A binder at this site faces a mixed surface, where leucine-rich helices lie beside acidic side chains and exposed loop backbone. Covering it means displacing water from both greasy and polar groups. The target is the carrier domain of the highly reducing polyketide synthase Dhc3 from Alternaria cinerariae, and the binder is an antibody Fv with a heavy chain (HC) and a light chain (LC). Every structure and binding effect here is computed, not measured.

Target: EAVSIITDALVHKTAEILLMPVSEVDPSRPMYRYGVDSLVALEVRNWIARELQANMALLEILTAVPMREFAEKIAEKS

Starting design: VH: QVQLVQSGAEVKKPGASVKVSCETSGYTFTRSAISWVRQAPGHGLEWMGWINVRSGLTNYAQKLQGRVTMTTDTSTSTAYMELRSLRSDDTAVYYCARGKKGRTYSAYWGQGTLVTVSS VL: DIQMTQSPSSVSASVGDRVTITCRASQGILNLLAWFQHKPGKAPKLLIYAADNLESGVPSRFSGSGSGTDFTLTISSLQPEDFATYYCQQYHSLSLTFGQGTRLEIK

Structure prediction before any mutation:
């Protein structure tokens, strides 16, 4: 399913950018809980636009919304 | 050991420019952003801007737009901040700083560079 | 820009006192707030990041709390070396604004 593929991609990219183990990134939690902040969110947004063909606002990344729910929004826009 | 070593103190006249350097070591220079912060005598800390080393993107404080330029030289792992059209109220200690592991908050700081602007 | 307002502007306290300093953001910043200690002639020192995470090497008498718009730095038992100016900084937006500072002075 597209949402599960996008969720997995988000988990892996988040872990890569933040230099942390993939197993420690729980997609039921929002991205900021793992250290996604303004500059990190800019990198994530650019990656989403380039690789997932979706244009997300920076504030949509820096929310309390769980990663899995955020992946649903990405799927709607790609 | 992460270190940020800044250039020495400068005395400038109004209308001149100053370029402060920040030589870094102990981490991968291209995996970070460098922030610049200043403090004028009797005032609090003022964020001036940041430069993302990998992308070259910058963001400057609104009040400094048009007068400040931040650059990097990856061959020397050095960040630069240039402030033009200096005024007496630009007298301050200027700091460079960076975060841990690509984070935005400033965990490591340079020693500071005093810039004095006087006629 | 997100405005950060600290309270109080200064506080006078004695060694051993419990001190709290507050910081309010003009809009929600999640937990993306850092606290700094700044002494004359020295670079600022990071104390707390992500609202409540103690930076390595910082004494455990320092703690932070809050989320959203309201944040607190607490020093549980004030020591002589803690007399300094304290700043909050938000890093939720791309413009990384500081609070105006809180000066902690010896009574």
């Amino acid at each position: 399913e597209a949402v599960s593929i996008i969720t997995d991609a988000l988990v892996h990219k988040t872990a890569e950018i933040l230099l942390m183990p993939v197993s420690e990134v729980d997609p039921s939690r929002p991205m900021y809980r793992y250290g996604v902040d303004s500059l990190v969110a800019l990198e994530v947004r650019n990656w989403i636009a380039r690789e997932l063909q979706a244009n997300m606002a920076l504030l949509e990344i820096l929310t309390a919304v769980p990663m899995r729910e955020f992946a649903e929004k990405i799927a709607e826009k790609s | 050991q992460v270190q940020l070593v800044q250039s020495g103190a400068e005395v400038k006249k109004p209308g001149a420019s100053v370029k402060v350097s920040c030589e870094t070591s102990g981490y991968t220079f291209t995996r970070s952003a460098i922030s610049w912060v200043r403090q004028a005598p009797g005032h609090g800390l003022e964020w001036m801007g940041w430069i993302n080393v990998r992308s070259g993107l910058t963001n400057y404080a609104q009040k400094l737009q048009g007068r400040v330029t931040m650059t990097t030289d990856t061959s020397t792992s050095t960040a630069y901040m240039e402030l033009r059209s200096l005024r007496s109220d630009d007298t301050a200690v200027y700091y460079c700083a960076r975060g841990k592991k690509g984070r935005t908050y400033s965990a490591y700081w340079g020693q500071g560079t005093l810039v004095t602007v006087s006629s | 820009d997100i405005q950060m307002t600290q309270s109080p502007s200064s506080v006078s306290a004695s060694v051993g006192d419990r001190v709290t300093i507050t910081c309010r953001a003009s809009q929600g910043i999640l937990n993306l707030l850092a606290w700094f200690q700044h002494k004359p002639g020295k670079a600022p020192k990071l104390l707390i990041y992500a609202a409540d995470n103690l930076e390595s090497g910082v004494p455990s008498r320092f703690s932070g709390s809050g989320s959203g718009t309201d944040f607190t730095l607490t020093i549980s038992s004030l020591q002589p070396e803690d007399f300094a100016t304290y700043y909050c900084q938000q890093y939720h937006s791309l413009s990384l604004t500081f609070g105006q500072g809180t000066r902690l002075e010896i009574k």

Numbering is sequential along each chain, and binder residues are marked HC or LC. Initially, HC Trp50 rests on target Leu39, HC Thr104 hydrogen-bonds to target Asp37, and LC residues 91 and 93 bond to target Ser38. Each mutant is made from, and compared with, the best design so far, the incumbent.

Q: Is mutating HC tryptophan 50 to phenylalanine, LC serine 93 to lysine, LC leucine 94 to phenylalanine and LC leucine 96 to asparagine likely to strengthen binding?

A: No, it probably weakens it greatly. No reliable pose emerges. The original residues meet target Ser38, Leu39 and Leu58, but no single mutation can be blamed.

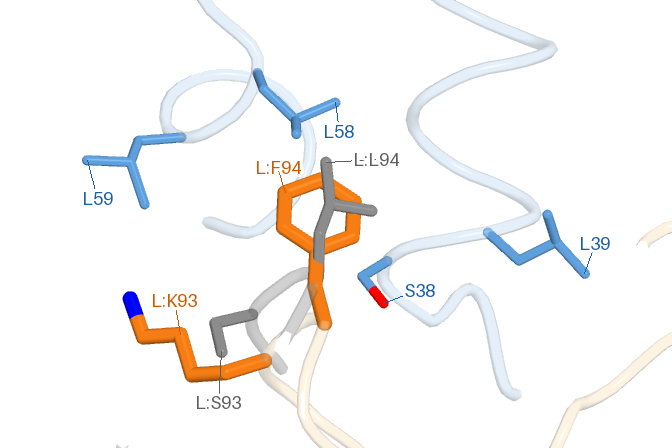
LC leucine 94 to phenylalanine and serine 93 to lysine near target Ser38, Leu39, Leu58 and Leu59, with old side chains gray, new ones orange and target residues blue. Here and below, any dashes link polar atoms that lie close in one sampled model; the description keeps to bonds found in a majority of the models.

Q: With LC tyrosine 91 to arginine, would the binder hold on more firmly?

A: Yes, more firmly, the prediction says. Tyrosine lies against target Asp37. Arginine keeps that packing and the backbone bonds to target Ser38 while adding a salt bridge to Asp37, which plausibly outweighs contacts lost by HC Arg103 and Thr104. This mutant becomes the incumbent.

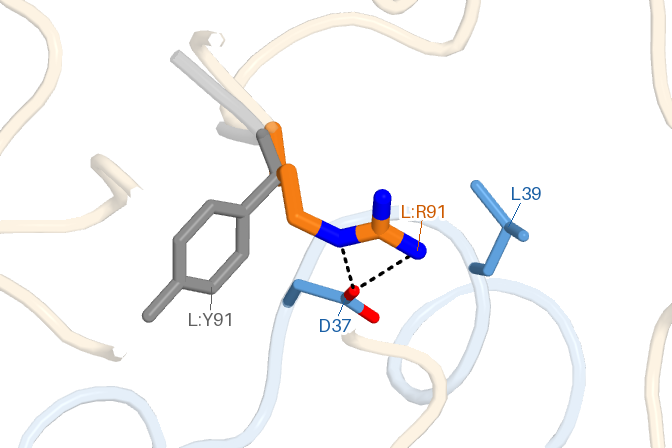
LC tyrosine 91 to arginine beside target Asp37 and Leu39.

Q: What does LC histidine 92 to proline do to predicted affinity?

A: It lowers it sharply. Both residues only graze the target near Ser38, so direct contacts explain little. Proline may distort the backbone between LC residues 91 and 93, which both bond to that serine.

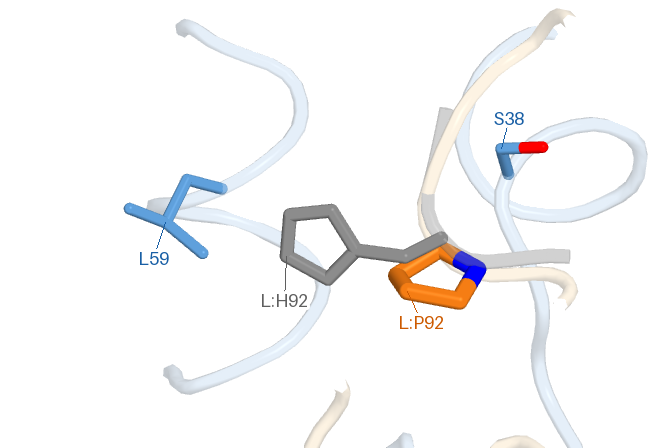
LC histidine 92 to proline near target Ser38 and Leu59.

Q: Is HC asparagine 52 to tyrosine, with HC lysine 101 to tyrosine, an upgrade over the incumbent?

A: No, it is a predicted downgrade. Both original residues make only glancing contact. HC Tyr52 now packs against target Leu39 and bonds to its backbone, and HC Tyr101 reaches target Leu19. These added contacts leave the decline unexplained.

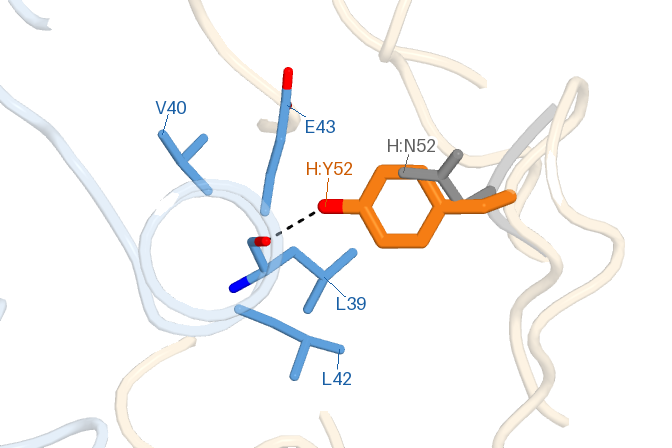
HC asparagine 52 to tyrosine near target Leu39, Val40, Leu42 and Glu43.

Q: Can HC lysine 101 to leucine, with LC arginine 91 to lysine, be regarded as beneficial?

A: No, it is computed to be detrimental. HC Leu101 merely brushes target Leu18 and Leu19, as lysine does, and LC Lys91 keeps the salt bridge to target Asp37. Arginine's broader charged group may fit better, but either mutation could be responsible.

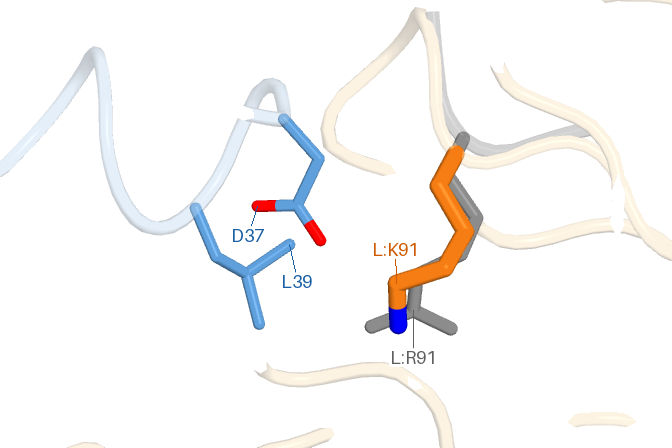
LC arginine 91 to lysine beside target Asp37 and Leu39.

Q: Are HC arginine 31 to tryptophan, HC arginine 103 to glutamine, LC arginine 91 to glutamine and LC histidine 92 to arginine likely to strengthen binding?

A: No, they probably weaken it greatly. LC Gln91 replaces the salt bridge to target Asp37 with a neutral hydrogen bond, and the other positions make little contact before or after. The lost charge pair is a suspect, though it is not isolated.

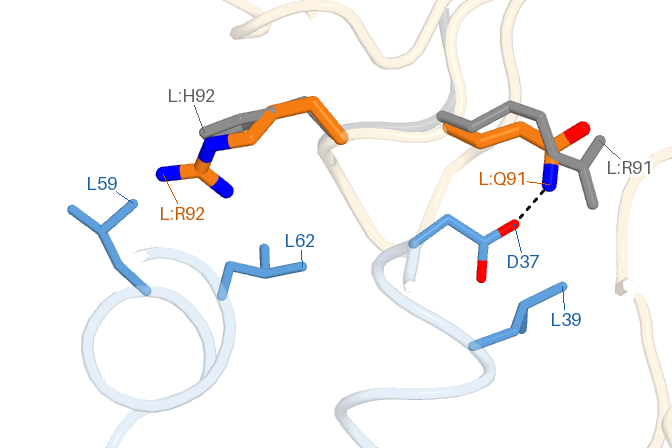
LC arginine 91 to glutamine and histidine 92 to arginine near target Asp37, Leu39, Leu59 and Leu62.

Q: With HC glycine 102 to serine and LC arginine 91 to tyrosine, would the grip be firmer?

A: No, the modelled grip is far weaker. HC Ser102 gains a bond to the backbone of target Ile17, but LC Tyr91 loses both the Asp37 salt bridge and the Ser38 bonds. Since tyrosine makes those Ser38 bonds in the starting design, the serine may share responsibility.

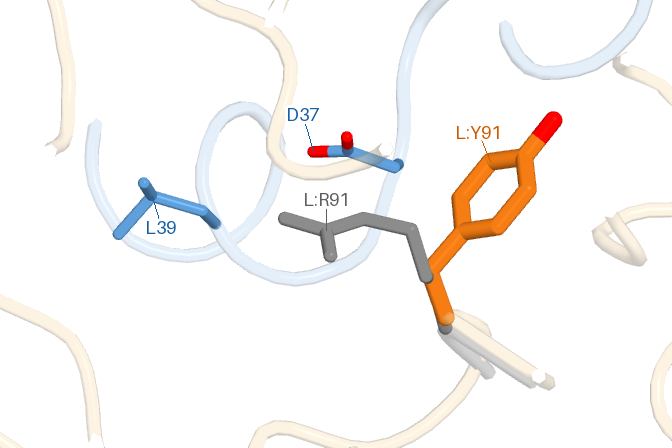
LC arginine 91 to tyrosine beside target Asp37 and Leu39.

Q: What does HC tyrosine 105 to tryptophan do to predicted affinity?

A: It lowers it. Tyrosine skims target Gly35 and Asp37, whereas tryptophan hydrogen-bonds to the Gly35 backbone. The contacts do not account for the loss.

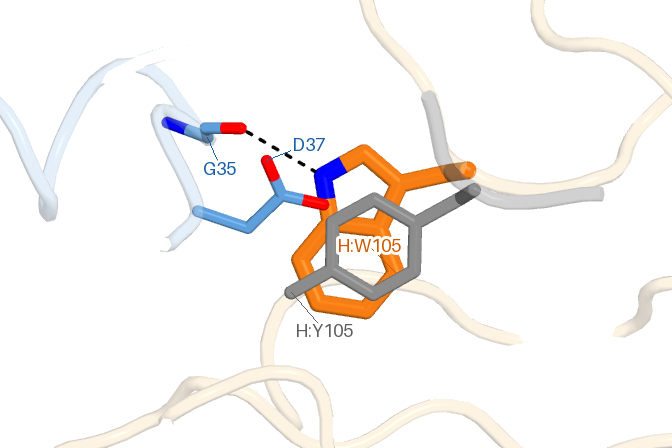
HC tyrosine 105 to tryptophan near target Gly35 and Asp37.

Q: Is HC glycine 102 to tryptophan, with LC leucine 94 to tyrosine, an upgrade?

A: No, it is a large predicted downgrade, with no dependable pose. LC Leu94 nestles among target Ser38, Leu39, Leu42 and Leu58, while HC Gly102 lies close to target Ile17, Leu18, Leu19 and Val40. Either ring could crowd its surroundings.

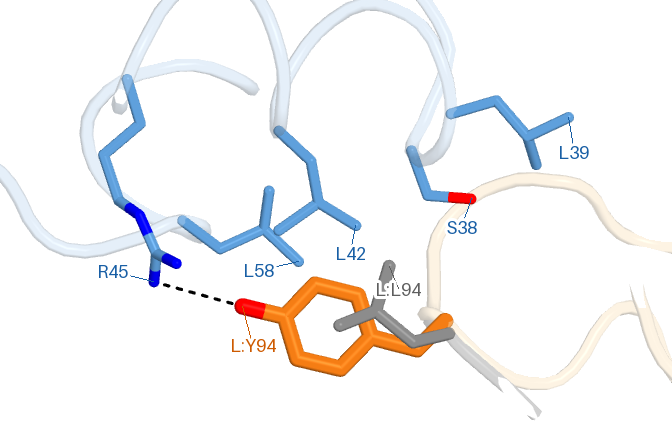
LC leucine 94 to tyrosine near target Ser38, Leu39, Leu42, Arg45 and Leu58.

Q: Can HC lysine 101 to tryptophan, with HC glycine 102 to proline, be regarded as beneficial?

A: Yes, it is predicted to be beneficial. Two loosely engaged positions now make close contact. HC Trp101 packs against target Leu19, Val40 and Glu43 and bonds to the Ile17 backbone, while HC Pro102 rests on target Leu18. Tryptophan offers both a broad nonpolar face and a hydrogen-bond donor, and proline may steady the loop. Both are carried forward.

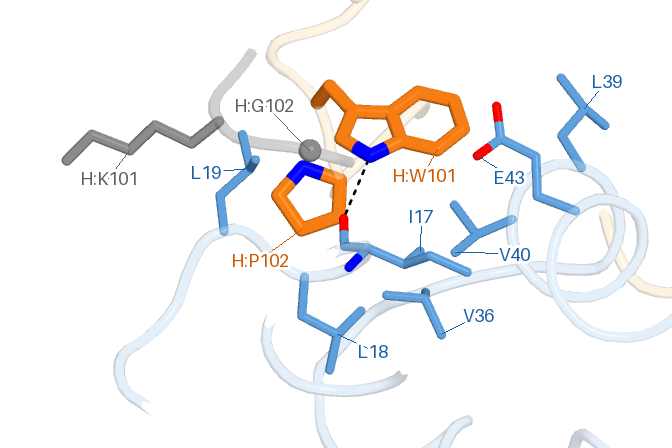
HC lysine 101 to tryptophan and glycine 102 to proline near target Ile17, Leu18, Leu19, Val40 and Glu43.

Q: Is LC arginine 91 to leucine likely to strengthen binding?

A: No, it probably weakens it. Leucine still packs against target Asp37 and bonds to Ser38 through its backbone, but cannot form the salt bridge. This single mutation supports the value of a positive charge here.

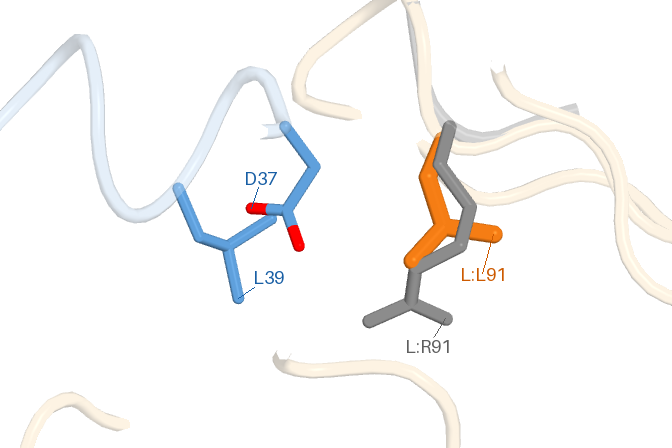
LC arginine 91 to leucine beside target Asp37 and Leu39.

Q: With HC threonine 30 to serine, would the binder hold on more firmly?

A: No, it is expected to hold about as firmly as before. Neither residue has a lasting contact with the target, so losing a methyl group plausibly matters little. The incumbent stays.

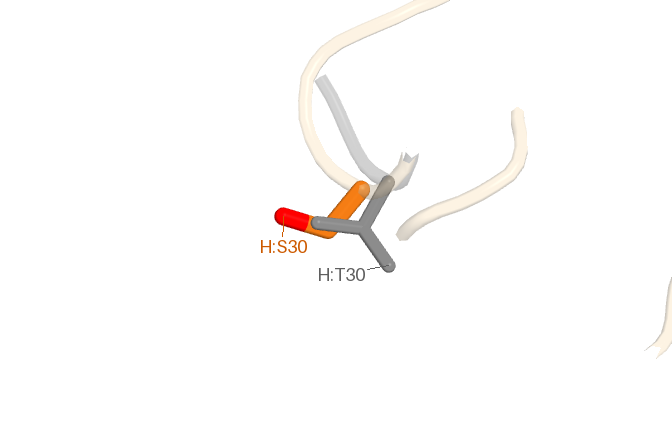
HC threonine 30 to serine, with no target residue close enough to draw.

Q: What does LC leucine 32 to tryptophan do to predicted affinity?

A: It lowers it sharply, and no trustworthy pose remains. Leucine fits against target Asp37 and Leu62, where the much larger indole probably lacks room.

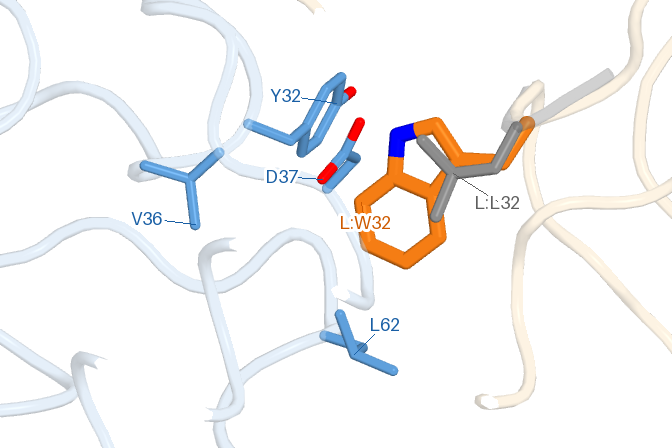
LC leucine 32 to tryptophan near target Tyr32, Val36, Asp37 and Leu62.

Q: Is the combination of HC threonine 30 to serine, HC lysine 100 to glutamate, HC arginine 103 to asparagine and LC histidine 92 to leucine an upgrade?

A: Yes, it is a predicted upgrade. None of the new HC residues holds steady contact with the target. LC Leu92 keeps histidine's backbone bond to target Ser38, and LC Arg91 and Ser93 each regain one, although some packing on target Leu39 and Leu62 is lost. The LC loop may be better seated, but no mutation can take sole credit. All four enter the incumbent.

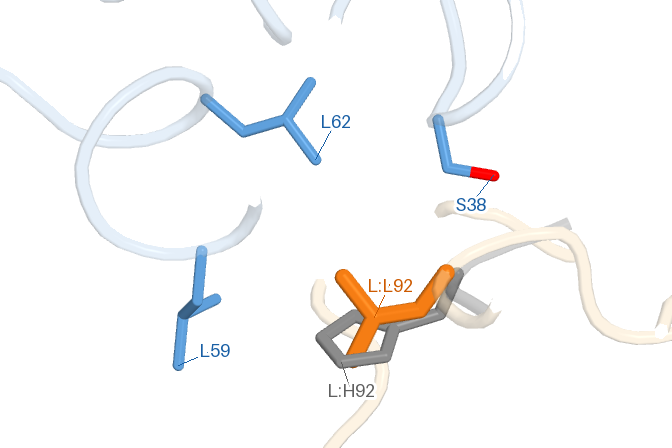
LC histidine 92 to leucine near target Ser38, Leu59 and Leu62.

Q: Can HC leucine 57 to glycine, LC leucine 30 to asparagine, LC leucine 92 to glutamine and LC leucine 94 to glycine be regarded as beneficial?

A: No, they are computed to be highly detrimental, leaving no credible pose. In the incumbent, LC Leu30 covers target Tyr32, Leu59 and Thr63, and LC Leu94 covers target Ser38, Leu42 and Leu58. Stripping away so much nonpolar surface is a plausible cause.

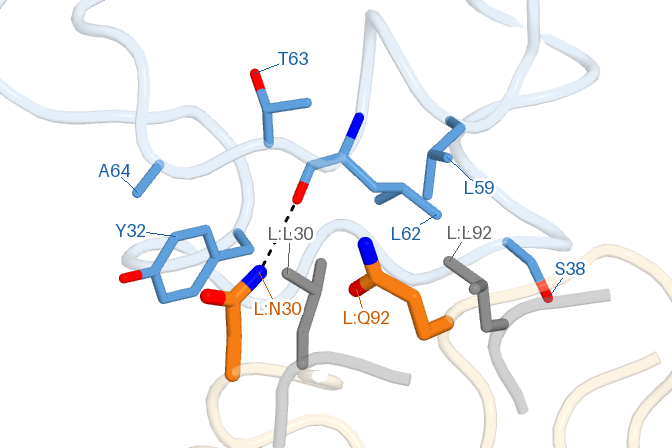
LC leucine 30 to asparagine and leucine 92 to glutamine near target Tyr32, Ser38, Leu59, Leu62 and Thr63.

Q: Are HC arginine 31 to leucine, LC leucine 32 to aspartate, LC leucine 94 to isoleucine and LC leucine 96 to threonine likely to strengthen binding?

A: No, they probably weaken it greatly, and the pose becomes uncertain. The mutations remove the HC Arg31 salt bridge to target Glu43, put a negative charge where LC Leu32 meets target Asp37, and alter the packing around target Leu39 and Leu42. Any of these could hurt.

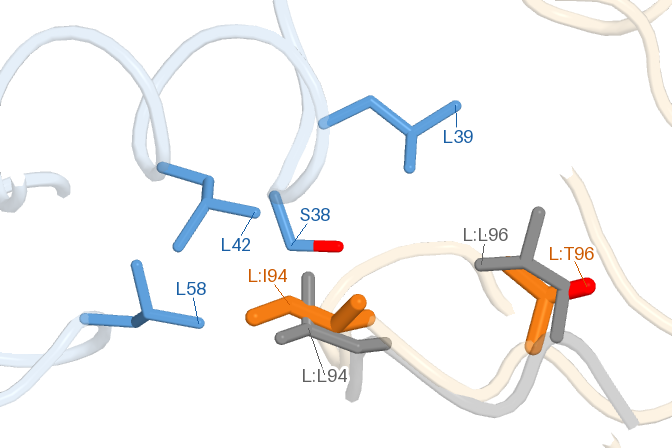
LC leucine 94 to isoleucine and leucine 96 to threonine, laid onto the incumbent's pose near target Ser38, Leu39, Leu42 and Leu58.

Q: With HC tryptophan 101 to leucine, would the grip be firmer?

A: No, the predicted grip is much weaker. Leucine keeps contact with target Leu19 but gives up Val40, Glu43 and the bond to the Ile17 backbone. Being hydrophobic is apparently not enough without the indole's reach and donor group.

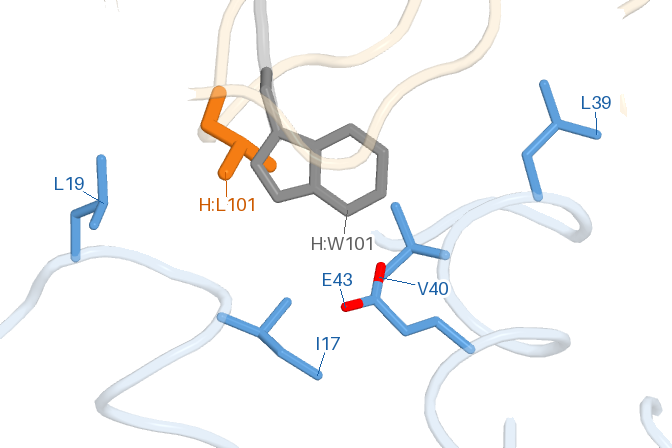
HC tryptophan 101 to leucine near target Ile17, Leu19, Val40 and Glu43.

Q: What do HC tryptophan 50 to tyrosine, HC asparagine 52 to arginine, HC leucine 57 to asparagine and LC leucine 32 to tyrosine do to predicted affinity?

A: They lower it sharply. HC Arg52 turns a hydrogen bond with target Glu43 into a salt bridge, and LC Tyr32 adds contacts with target Tyr32 and Leu62. However, the pose shifts. HC Tyr50 misses target Leu42, HC Arg31 and Arg54 lose their Glu43 bridges, and HC Trp101 loses its Ile17 bond. The local gains seem to cost the overall fit.

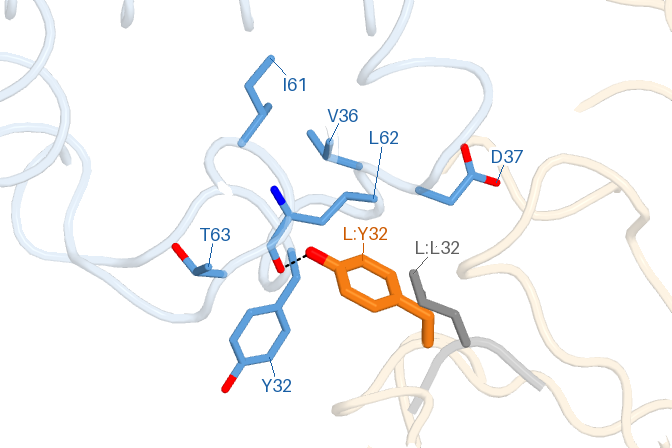
LC leucine 32 to tyrosine near target Tyr32, Asp37, Leu62 and Thr63.

The last incumbent is the best design, predicted to bind far better than the start and modelled with a confident interface. It carries HC Ser30, Glu100, Trp101, Pro102 and Asn103, with LC Arg91 and Leu92.

Final design: VH: QVQLVQSGAEVKKPGASVKVSCETSGYTFSRSAISWVRQAPGHGLEWMGWINVRSGLTNYAQKLQGRVTMTTDTSTSTAYMELRSLRSDDTAVYYCARGEWPNTYSAYWGQGTLVTVSS VL: DIQMTQSPSSVSASVGDRVTITCRASQGILNLLAWFQHKPGKAPKLLIYAADNLESGVPSRFSGSGSGTDFTLTISSLQPEDFATYYCQQRLSLSLTFGQGTRLEIK

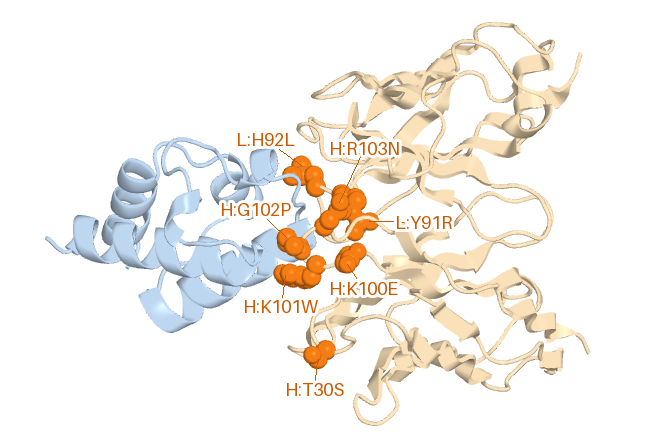
The final complex, with the target pale blue, the binder pale orange and side chains that differ from the start as orange spheres.

The predictions favor arginine at LC 91 to pair with target Asp37, and tryptophan at HC 101, beside HC Pro102, to cover target Leu18, Leu19 and Val40 and bond to Ile17. They also favor an LC 91–93 backbone able to bond to target Ser38. Less directly tested, the best model uses HC Trp50 and LC Leu30, Leu94 and Leu96 on the target's leucines, with HC Arg31, Asn52 and Arg54 around target Glu43.

They disfavor proline at LC 92 and tryptophan at LC 32 or HC 105, as well as combinations that swap the contacting leucines for polar or aromatic residues. An extra contact alone is no assurance of better predicted binding.